The target is the lipoamide acyltransferase component of the branched-chain alpha-keto acid dehydrogenase complex from Actinomycetes.

Target sequence: MTVSERVFLLPDLGEGLTEADILEWKVAVGDTVDVDQVIAEVETAKAAVEVPCPFAGTVLRLHGEVGQQIVVGEPLITVAPARRCARPARDAGRPPGSPALP

Starting nanobody (VHH) sequence: EVQLVESGGGLVQPGGSLTLSCAASGFGDPPPYFAWYRQAPGKKRELVAGINRNGRAKYMDSVKGRFTISRDNAKNSVYLQMNSLRAEDTAVYYCATLLPDPDSGPGEYEILWGQGTLVTVSS

Folding the sequences together gives this model.
Amino acid sequence: MTVSERVFLLPDLGEGLTEADILEWKVAVGDTVDVDQVIAEVETAKAAVEVPCPFAGTVLRLHGEVGQQIVVGEPLITVAPARRCARPARDAGRPPGSPALP
Amino acid sequence: EVQLVESGGGLVQPGGSLTLSCAASGFGDPPPYFAWYRQAPGKKRELVAGINRNGRAKYMDSVKGRFTISRDNAKNSVYLQMNSLRAEDTAVYYCATLLPDPDSGPGEYEILWGQGTLVTVSS
């Protein structure tokens, strides 16, 4: 059972732009992402912009479908962190050395 | 210490209405985002509706026109008005919000979940 989930909100797109449309998802639920990996391309009034993710982990949820609008400060992606800080004992259900999440 | 407490679930006939409430406690400033999710037996939890700090709402396609999300920033509460209920709306409904993560960079949040409230739509 996942203990924590991290949510990345659509960041400031610059120049007063507050909204964009999702053009393409570069990742899918279940994929592993690395820090600064591009996860989506969004279209603003001025240009298409690639959005990198600031943290690593496994994609749990993509917050929107291609063609839907998203606004700065709304959820974009939810990720389960890869090497999360140890929580004592409660996470002892998976042996060390497993190649999967935590 | 922050908490979410849902209420308003119950049994209702098809075509009926319910209002779900979620009270958030322990927040200093209004949360940036509230959402209602639902999970039917044997299915994945799905996002039903979300609302940002300014009141902008988004809905999944199957509930548009039937459900309305709203928030009261003075009470740190979020509501889901459900009209024209159908059998497929039967699920446990969860309130969710975002907590800032001070050990991470700006714009990074953790999800806080409520305990859930059961909605059953059956004749």

None of these binders has been made or assayed, so all structures and effects on binding are predictions.

Round 1 tries N52P/R56T/E110D. In the binder's CDR2, Asn52 hydrogen-bonds to target Glu74, while Arg56 forms a salt bridge with that glutamate, hydrogen-bonds to target Gln69 and rests on target Val71. In CDR3, Glu110 only grazes target Ser4 and Glu5. The combination is predicted to diminish binding, and no reliable pose emerges. Losing polar partners for target Glu74 is a plausible cause, though no mutation is isolated.

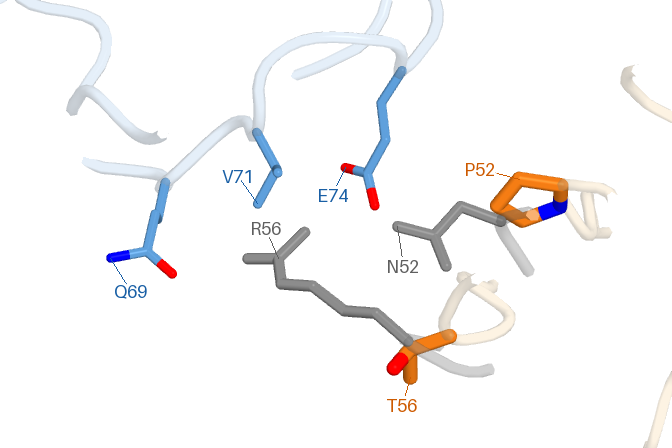
R56T and N52P near target Gln69, Val71 and Glu74, with old side chains in gray, new ones in orange and target residues in blue. The close-ups each come from a single predicted structure, whose polar contacts are dashed; the text counts only contacts that most of the models share.

Round 2 makes E110I alone, replacing the CDR3 glutamate that skims target Ser4 and Glu5. The modelled interaction is essentially unchanged, and the mutation is not kept. Binder Ile110 merely brushes target Glu5, so probably neither side chain contributes much.

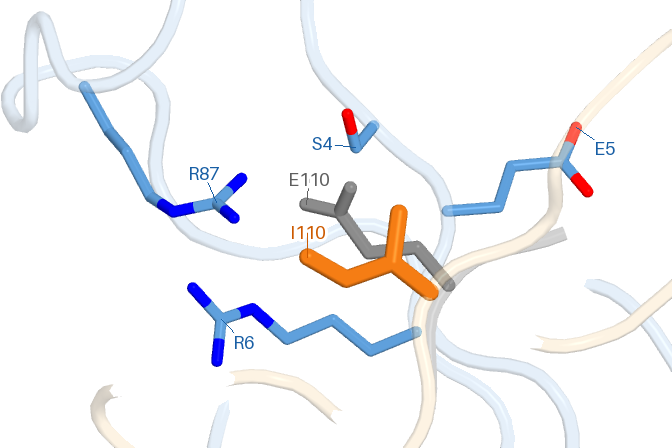
E110I with target Ser4, Glu5, Arg6 and Arg87.

Round 3 tests K58R in CDR2, where Lys58 hydrogen-bonds to the backbone of target Gln69 and forms a salt bridge with target Glu74. The modelled interaction gets weaker, and the binder cannot be placed with confidence. Since arginine keeps the positive charge, the site may depend on the size and geometry of lysine's compact amino group.

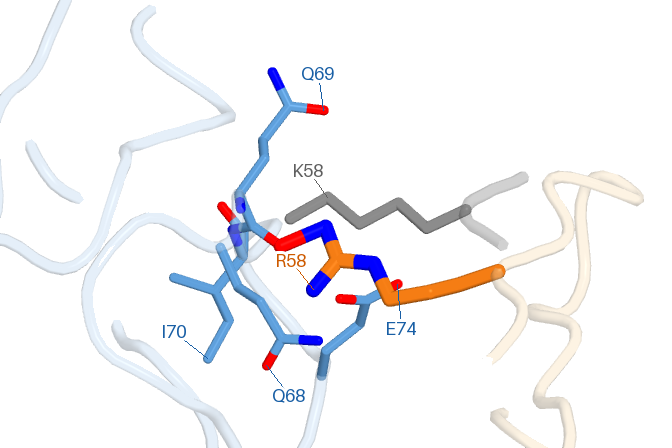
K58R with target Gln68, Gln69, Ile70 and Glu74.

Round 4 combines R56Y/D101I/E110Y. Binder Arg56 contacts target Gln69, Val71 and Glu74. In CDR3, Asp101 forms a salt bridge with target Arg6, and Glu110 lies at the edge of the interface. Predicted binding stays about level, so the parent sequence stands. In a shifted pose, binder Tyr56 lies against target Val71, Ile101 against target Arg6, and Tyr110 against target Met1 and Val3. Framework Asp61 also escapes the like charge of target Glu65. These gains may offset the lost salt bridges.

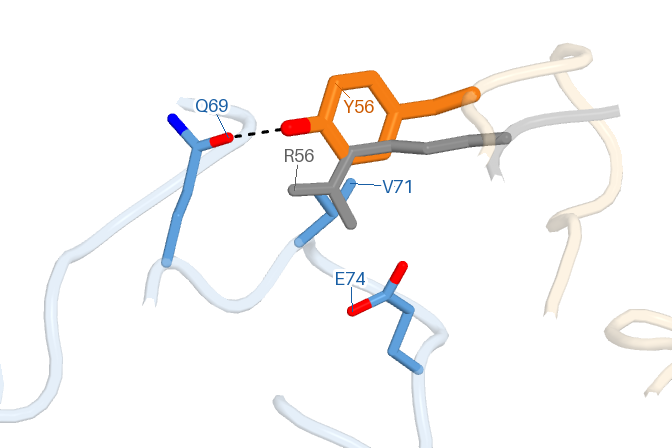
R56Y with target Gln69, Val71 and Glu74.

Round 5 introduces I111K at a CDR3 isoleucine that leans on target Val7. This is predicted to diminish binding. There is no dependable pose to inspect, but a charged side chain may be costly beside the valine's nonpolar surface.

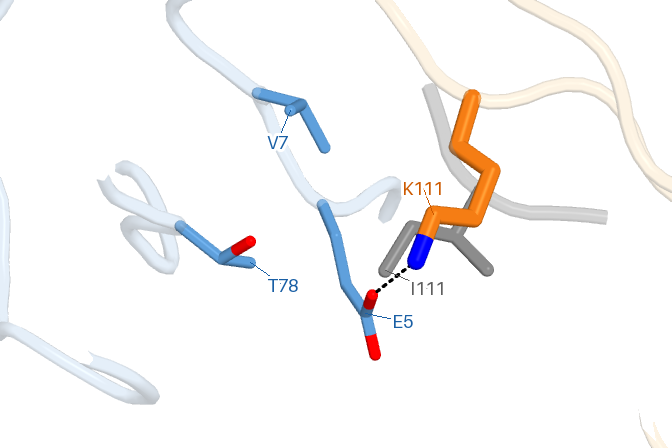
I111K with target Glu5, Val7 and Thr78.

Round 6 alters CDR3 with D101W/E108R/Y109D. Binder Asp101 pairs with target Arg6, and Glu108 rests on target Pro54 and Phe55. Binder Tyr109 covers target Leu9 while making a backbone-to-backbone hydrogen bond with target Val7. The modelled interaction gets weaker, with no well-defined pose. Lost aromatic packing or a positive charge near target Arg6 could each be responsible.

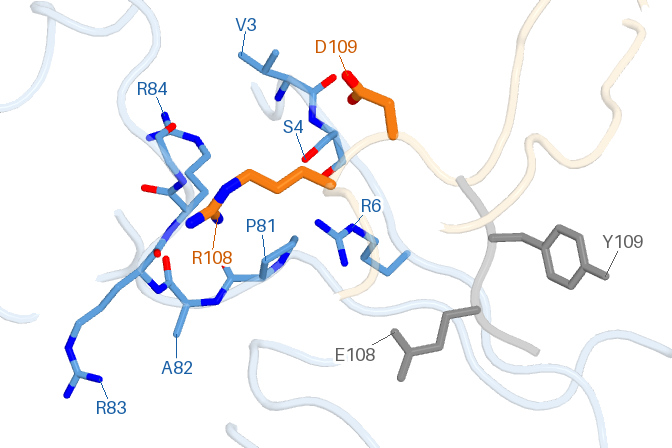
E108R and Y109D laid onto the parent's pose, with target residues including Val3, Ser4, Arg6, Arg83 and Arg84.

Round 7 makes L98E in CDR3, where Leu98 nestles against target Val7 and Leu9. The mutation is predicted to diminish binding and leaves the binder's placement uncertain. A carboxylate on this hydrophobic patch would likely shed water without finding a polar partner.

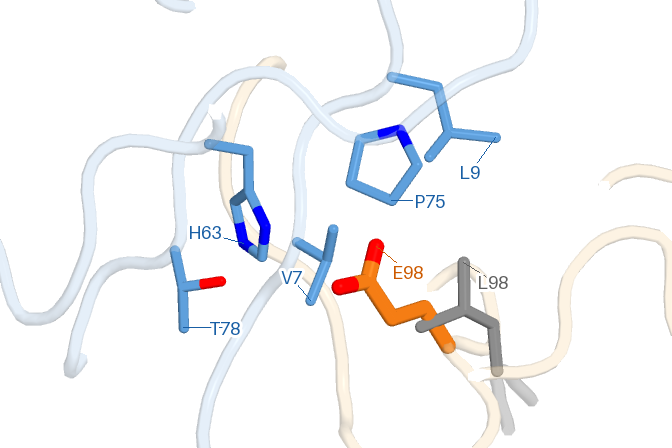
L98E laid onto the parent's pose, with target Val7, Leu9, His63, Pro75 and Thr78.

Round 8 tries Y33L/E108P/Y109V. Tyr33 of CDR1 sits against target Pro75, while in CDR3 Glu108 meets target Pro54 and Phe55, and Tyr109 meets target Val7 and Leu9. The result is a weaker modelled interaction and no trustworthy pose. Removing the aromatic rings may cost packing, and proline may distort the neighboring backbone, but these effects cannot be separated.

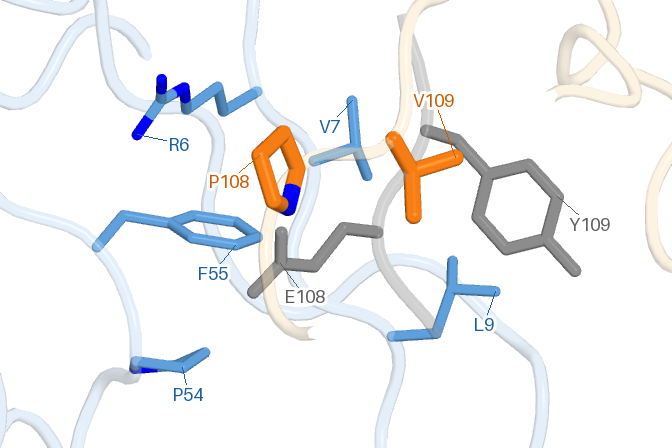
Y109V and E108P with target Arg6, Val7, Leu9, Pro54 and Phe55.

Round 9 tests Y33F/N52S/R56I, changing the binder tyrosine on target Pro75 along with the CDR2 asparagine and arginine that engage target Glu74. Together they are predicted to diminish binding. No reliable pose is found. As in round 1, target Glu74 may be left short of partners, although the missing tyrosine hydroxyl could also matter.

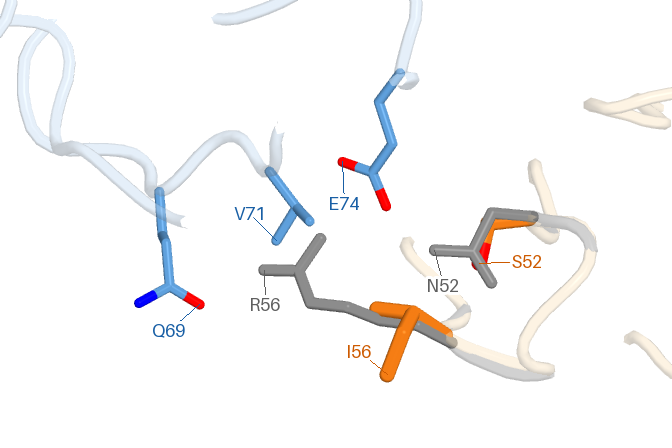
R56I and N52S laid onto the parent's pose, with target Gln69, Val71 and Glu74.

Round 10 combines R56H/G107Y/E110Y. Binder Arg56 reaches target Gln69, Val71 and Glu74. In CDR3, Gly107 offers only a hydrogen bond between its backbone and that of target Leu9, and Glu110 hardly meets the target. The modelled interaction gets much stronger, and this variant becomes the parent sequence.

The pose shifts. Binder Tyr107 keeps the backbone bond, spreads over target Phe8, Leu9, Pro11 and Asp12, and hydrogen-bonds to the backbone of that aspartate. Binder His56 hydrogen-bonds to target Glu74, Tyr110 settles against target Ser4 and Arg6, and Ile111 leaves target Val7. Filling the space beside the former glycine is an attractive explanation, especially as E110Y was also part of the neutral round 4, but no variant isolates it.

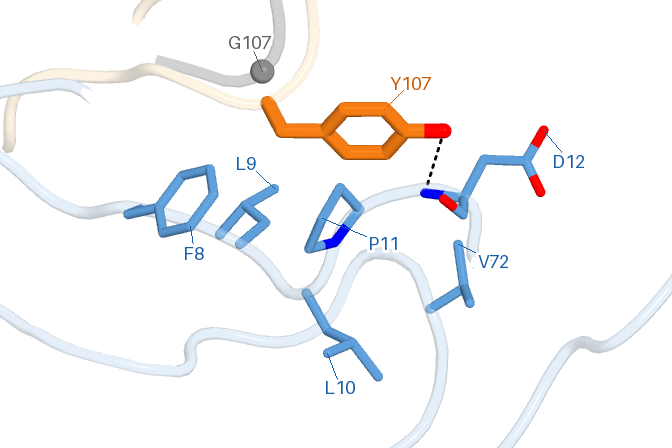
G107Y with target Phe8, Leu9, Leu10, Pro11, Asp12 and Val72.

Round 11 applies L98V/S104D/I111L to CDR3. Binder Leu98 spans target Val7 and Leu9, and Ser104 now only brushes target Arg6. Binder Ile111 lies against target Glu5, with a hydrogen bond between their backbones. The set is predicted to diminish binding sharply. Binder Asp104 gains a salt bridge to target Arg6 and Leu111 adds contact with target Val7, but Val98 no longer reaches target Leu9. The pose shifts, parting binder Asp101 from target Arg6 and framework Tyr37 from target Arg61. The new salt bridge thus seems only to replace an old one, while useful packing is lost.

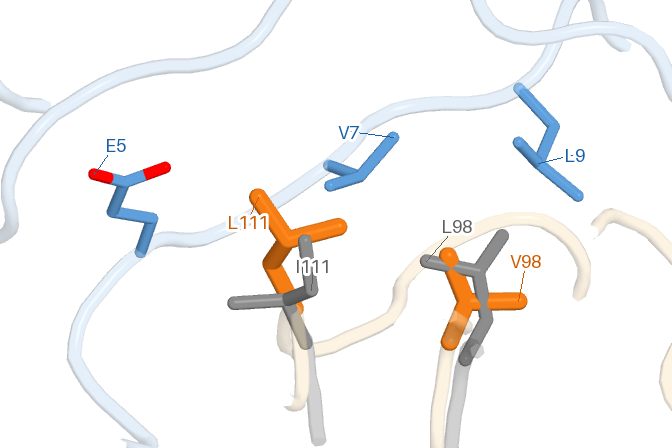
I111L and L98V with target Glu5, Val7 and Leu9.

Round 12 makes Y33M at the CDR1 tyrosine resting on target Pro75. The modelled interaction gets much weaker. Binder Met33 still touches the proline, but the pose moves. Although binder Ile111 regains target Val7, Tyr37 leaves target Arg61, and the hydrogen bonds from His56 to target Glu74 and from Lys58 to target Gln69 break. The rigid ring may hold the binder in an orientation that lets CDR2 engage.

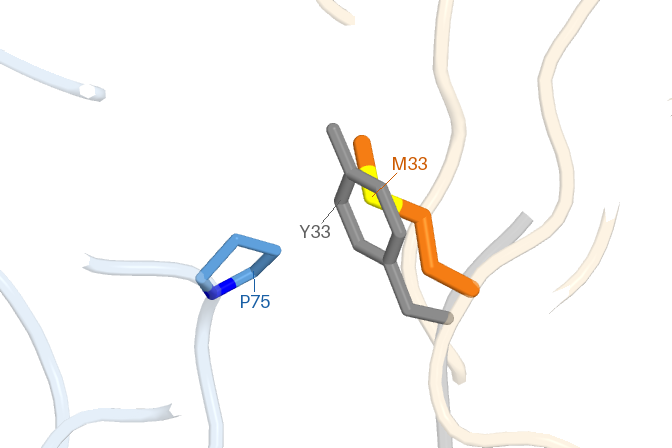
Y33M with target Pro75.

Round 13 tries L98M/S104Y/Y110L in CDR3. Binder Leu98 covers target Val7 and Leu9, Ser104 grazes target Arg6, and Tyr110 lies along target Ser4 and Arg6. Predicted binding is greatly diminished, and no convincing pose remains. Without one, the contacts cannot say which mutation is responsible.

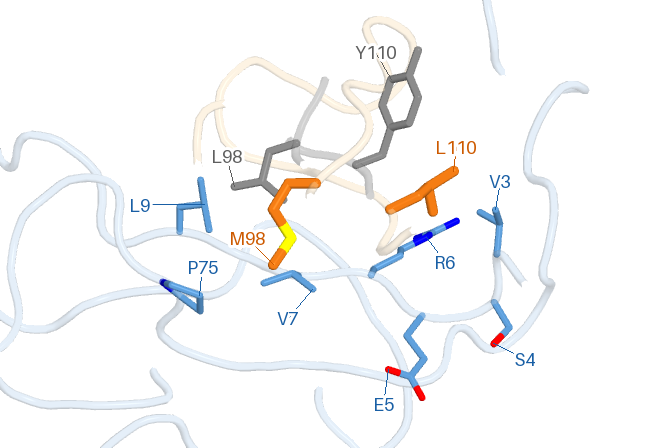
Y110L and L98M with target residues including Ser4, Arg6, Val7 and Leu9.

Round 14 tests I111Q at the CDR3 residue that touches target Glu5 and bonds to its backbone. It is predicted to boost binding and joins the parent sequence. Binder Gln111 preserves those contacts and also reaches target Val7. A long, neutral, polar side chain may suit a spot between a glutamate and a valine. Reaching the valine is no guarantee, since Leu111 does so in round 11, albeit alongside other mutations.

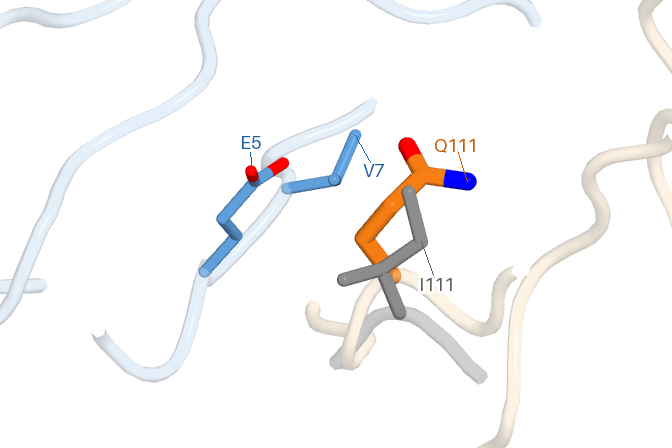
I111Q with target Glu5 and Val7.

Round 15 makes E108D in CDR3. In the current parent sequence, Glu108 forms a salt bridge with target Arg6 and lies across target Pro54 and Phe55. A much weaker modelled interaction follows. Binder Asp108 retains the salt bridge and the contact with target Phe55 but loses target Pro54. With charge unchanged, glutamate's extra methylene appears to supply the necessary reach.

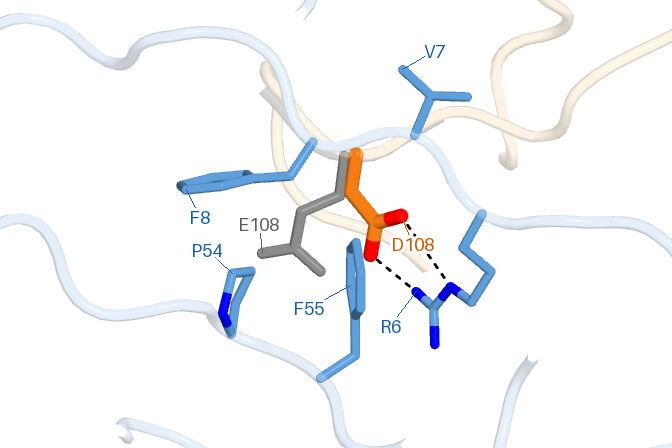
E108D with target Arg6, Val7, Phe8, Pro54 and Phe55.

Round 16 combines N52T/D101I/S104G. In CDR2, Asn52 touches and hydrogen-bonds to target Glu74. In CDR3, Asp101 forms a salt bridge with target Arg6, and Ser104 hydrogen-bonds to the same arginine. The mutations are predicted to boost binding and are carried forward.

Binder Thr52 touches target Glu74 without the hydrogen bond, Ile101 fits against target Arg6 and Phe55, and Gly104 makes no lasting contact. Binder His56 gains packing with target Val71 and Lys58 with target Glu74, while Tyr37 loses target Arg61. Added packing may outweigh polar bonds that compete with water. No single mutation can be credited, and D101I also appears in the neutral round 4.

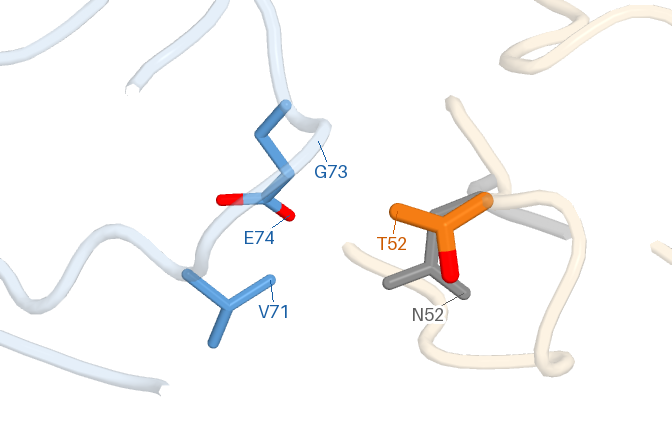
N52T with target Val71, Gly73 and Glu74.

The best design overall carries N52T/R56H/D101I/S104G/G107Y/E110Y/I111Q. It has a confidently modelled interface and is predicted to bind far more strongly than the starting nanobody.

Final sequence: EVQLVESGGGLVQPGGSLTLSCAASGFGDPPPYFAWYRQAPGKKRELVAGITRNGHAKYMDSVKGRFTISRDNAKNSVYLQMNSLRAEDTAVYYCATLLPIPDGGPYEYYQLWGQGTLVTVSS

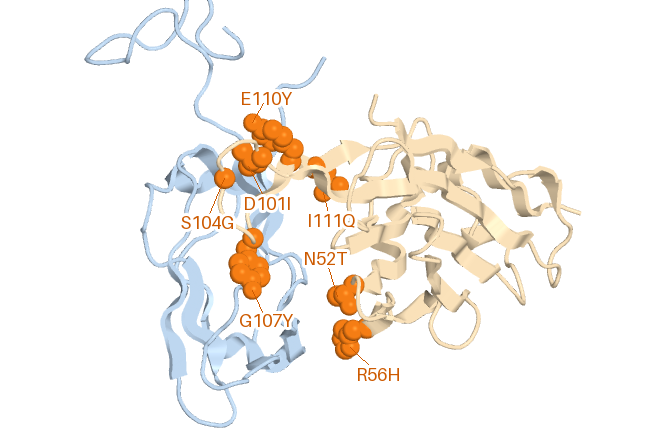
The whole final complex, with the target in pale blue, the binder in pale orange and side chains that differ from the start as orange spheres.

The predictions favor a binder whose CDR3 runs alongside the target's N-terminal strand, with the backbone at positions 107, 109 and 111 bonded to target Leu9, Val7 and Glu5, respectively. Tyrosines at binder positions 107, 109 and 110 supply broad packing along this stretch. Binder position 98 is best served by leucine over target Val7 and Leu9, position 108 by a glutamate long enough to reach target Pro54, and position 111 by neutral glutamine. Binder position 101 can be hydrophobic, so a salt bridge to target Arg6 appears optional.

Outside CDR3, the predictions favor binder Tyr33 on target Pro75 and binder Lys58 between target Glu74 and the backbone of target Gln69. Threonine and histidine fit binder positions 52 and 56, although both were tried only in combinations. The changes to avoid are a charge beside target Val7 and Leu9, replacement of binder Tyr33 and probably Tyr109, and the seemingly conservative K58R and E108D, which preserve charge but alter shape and reach.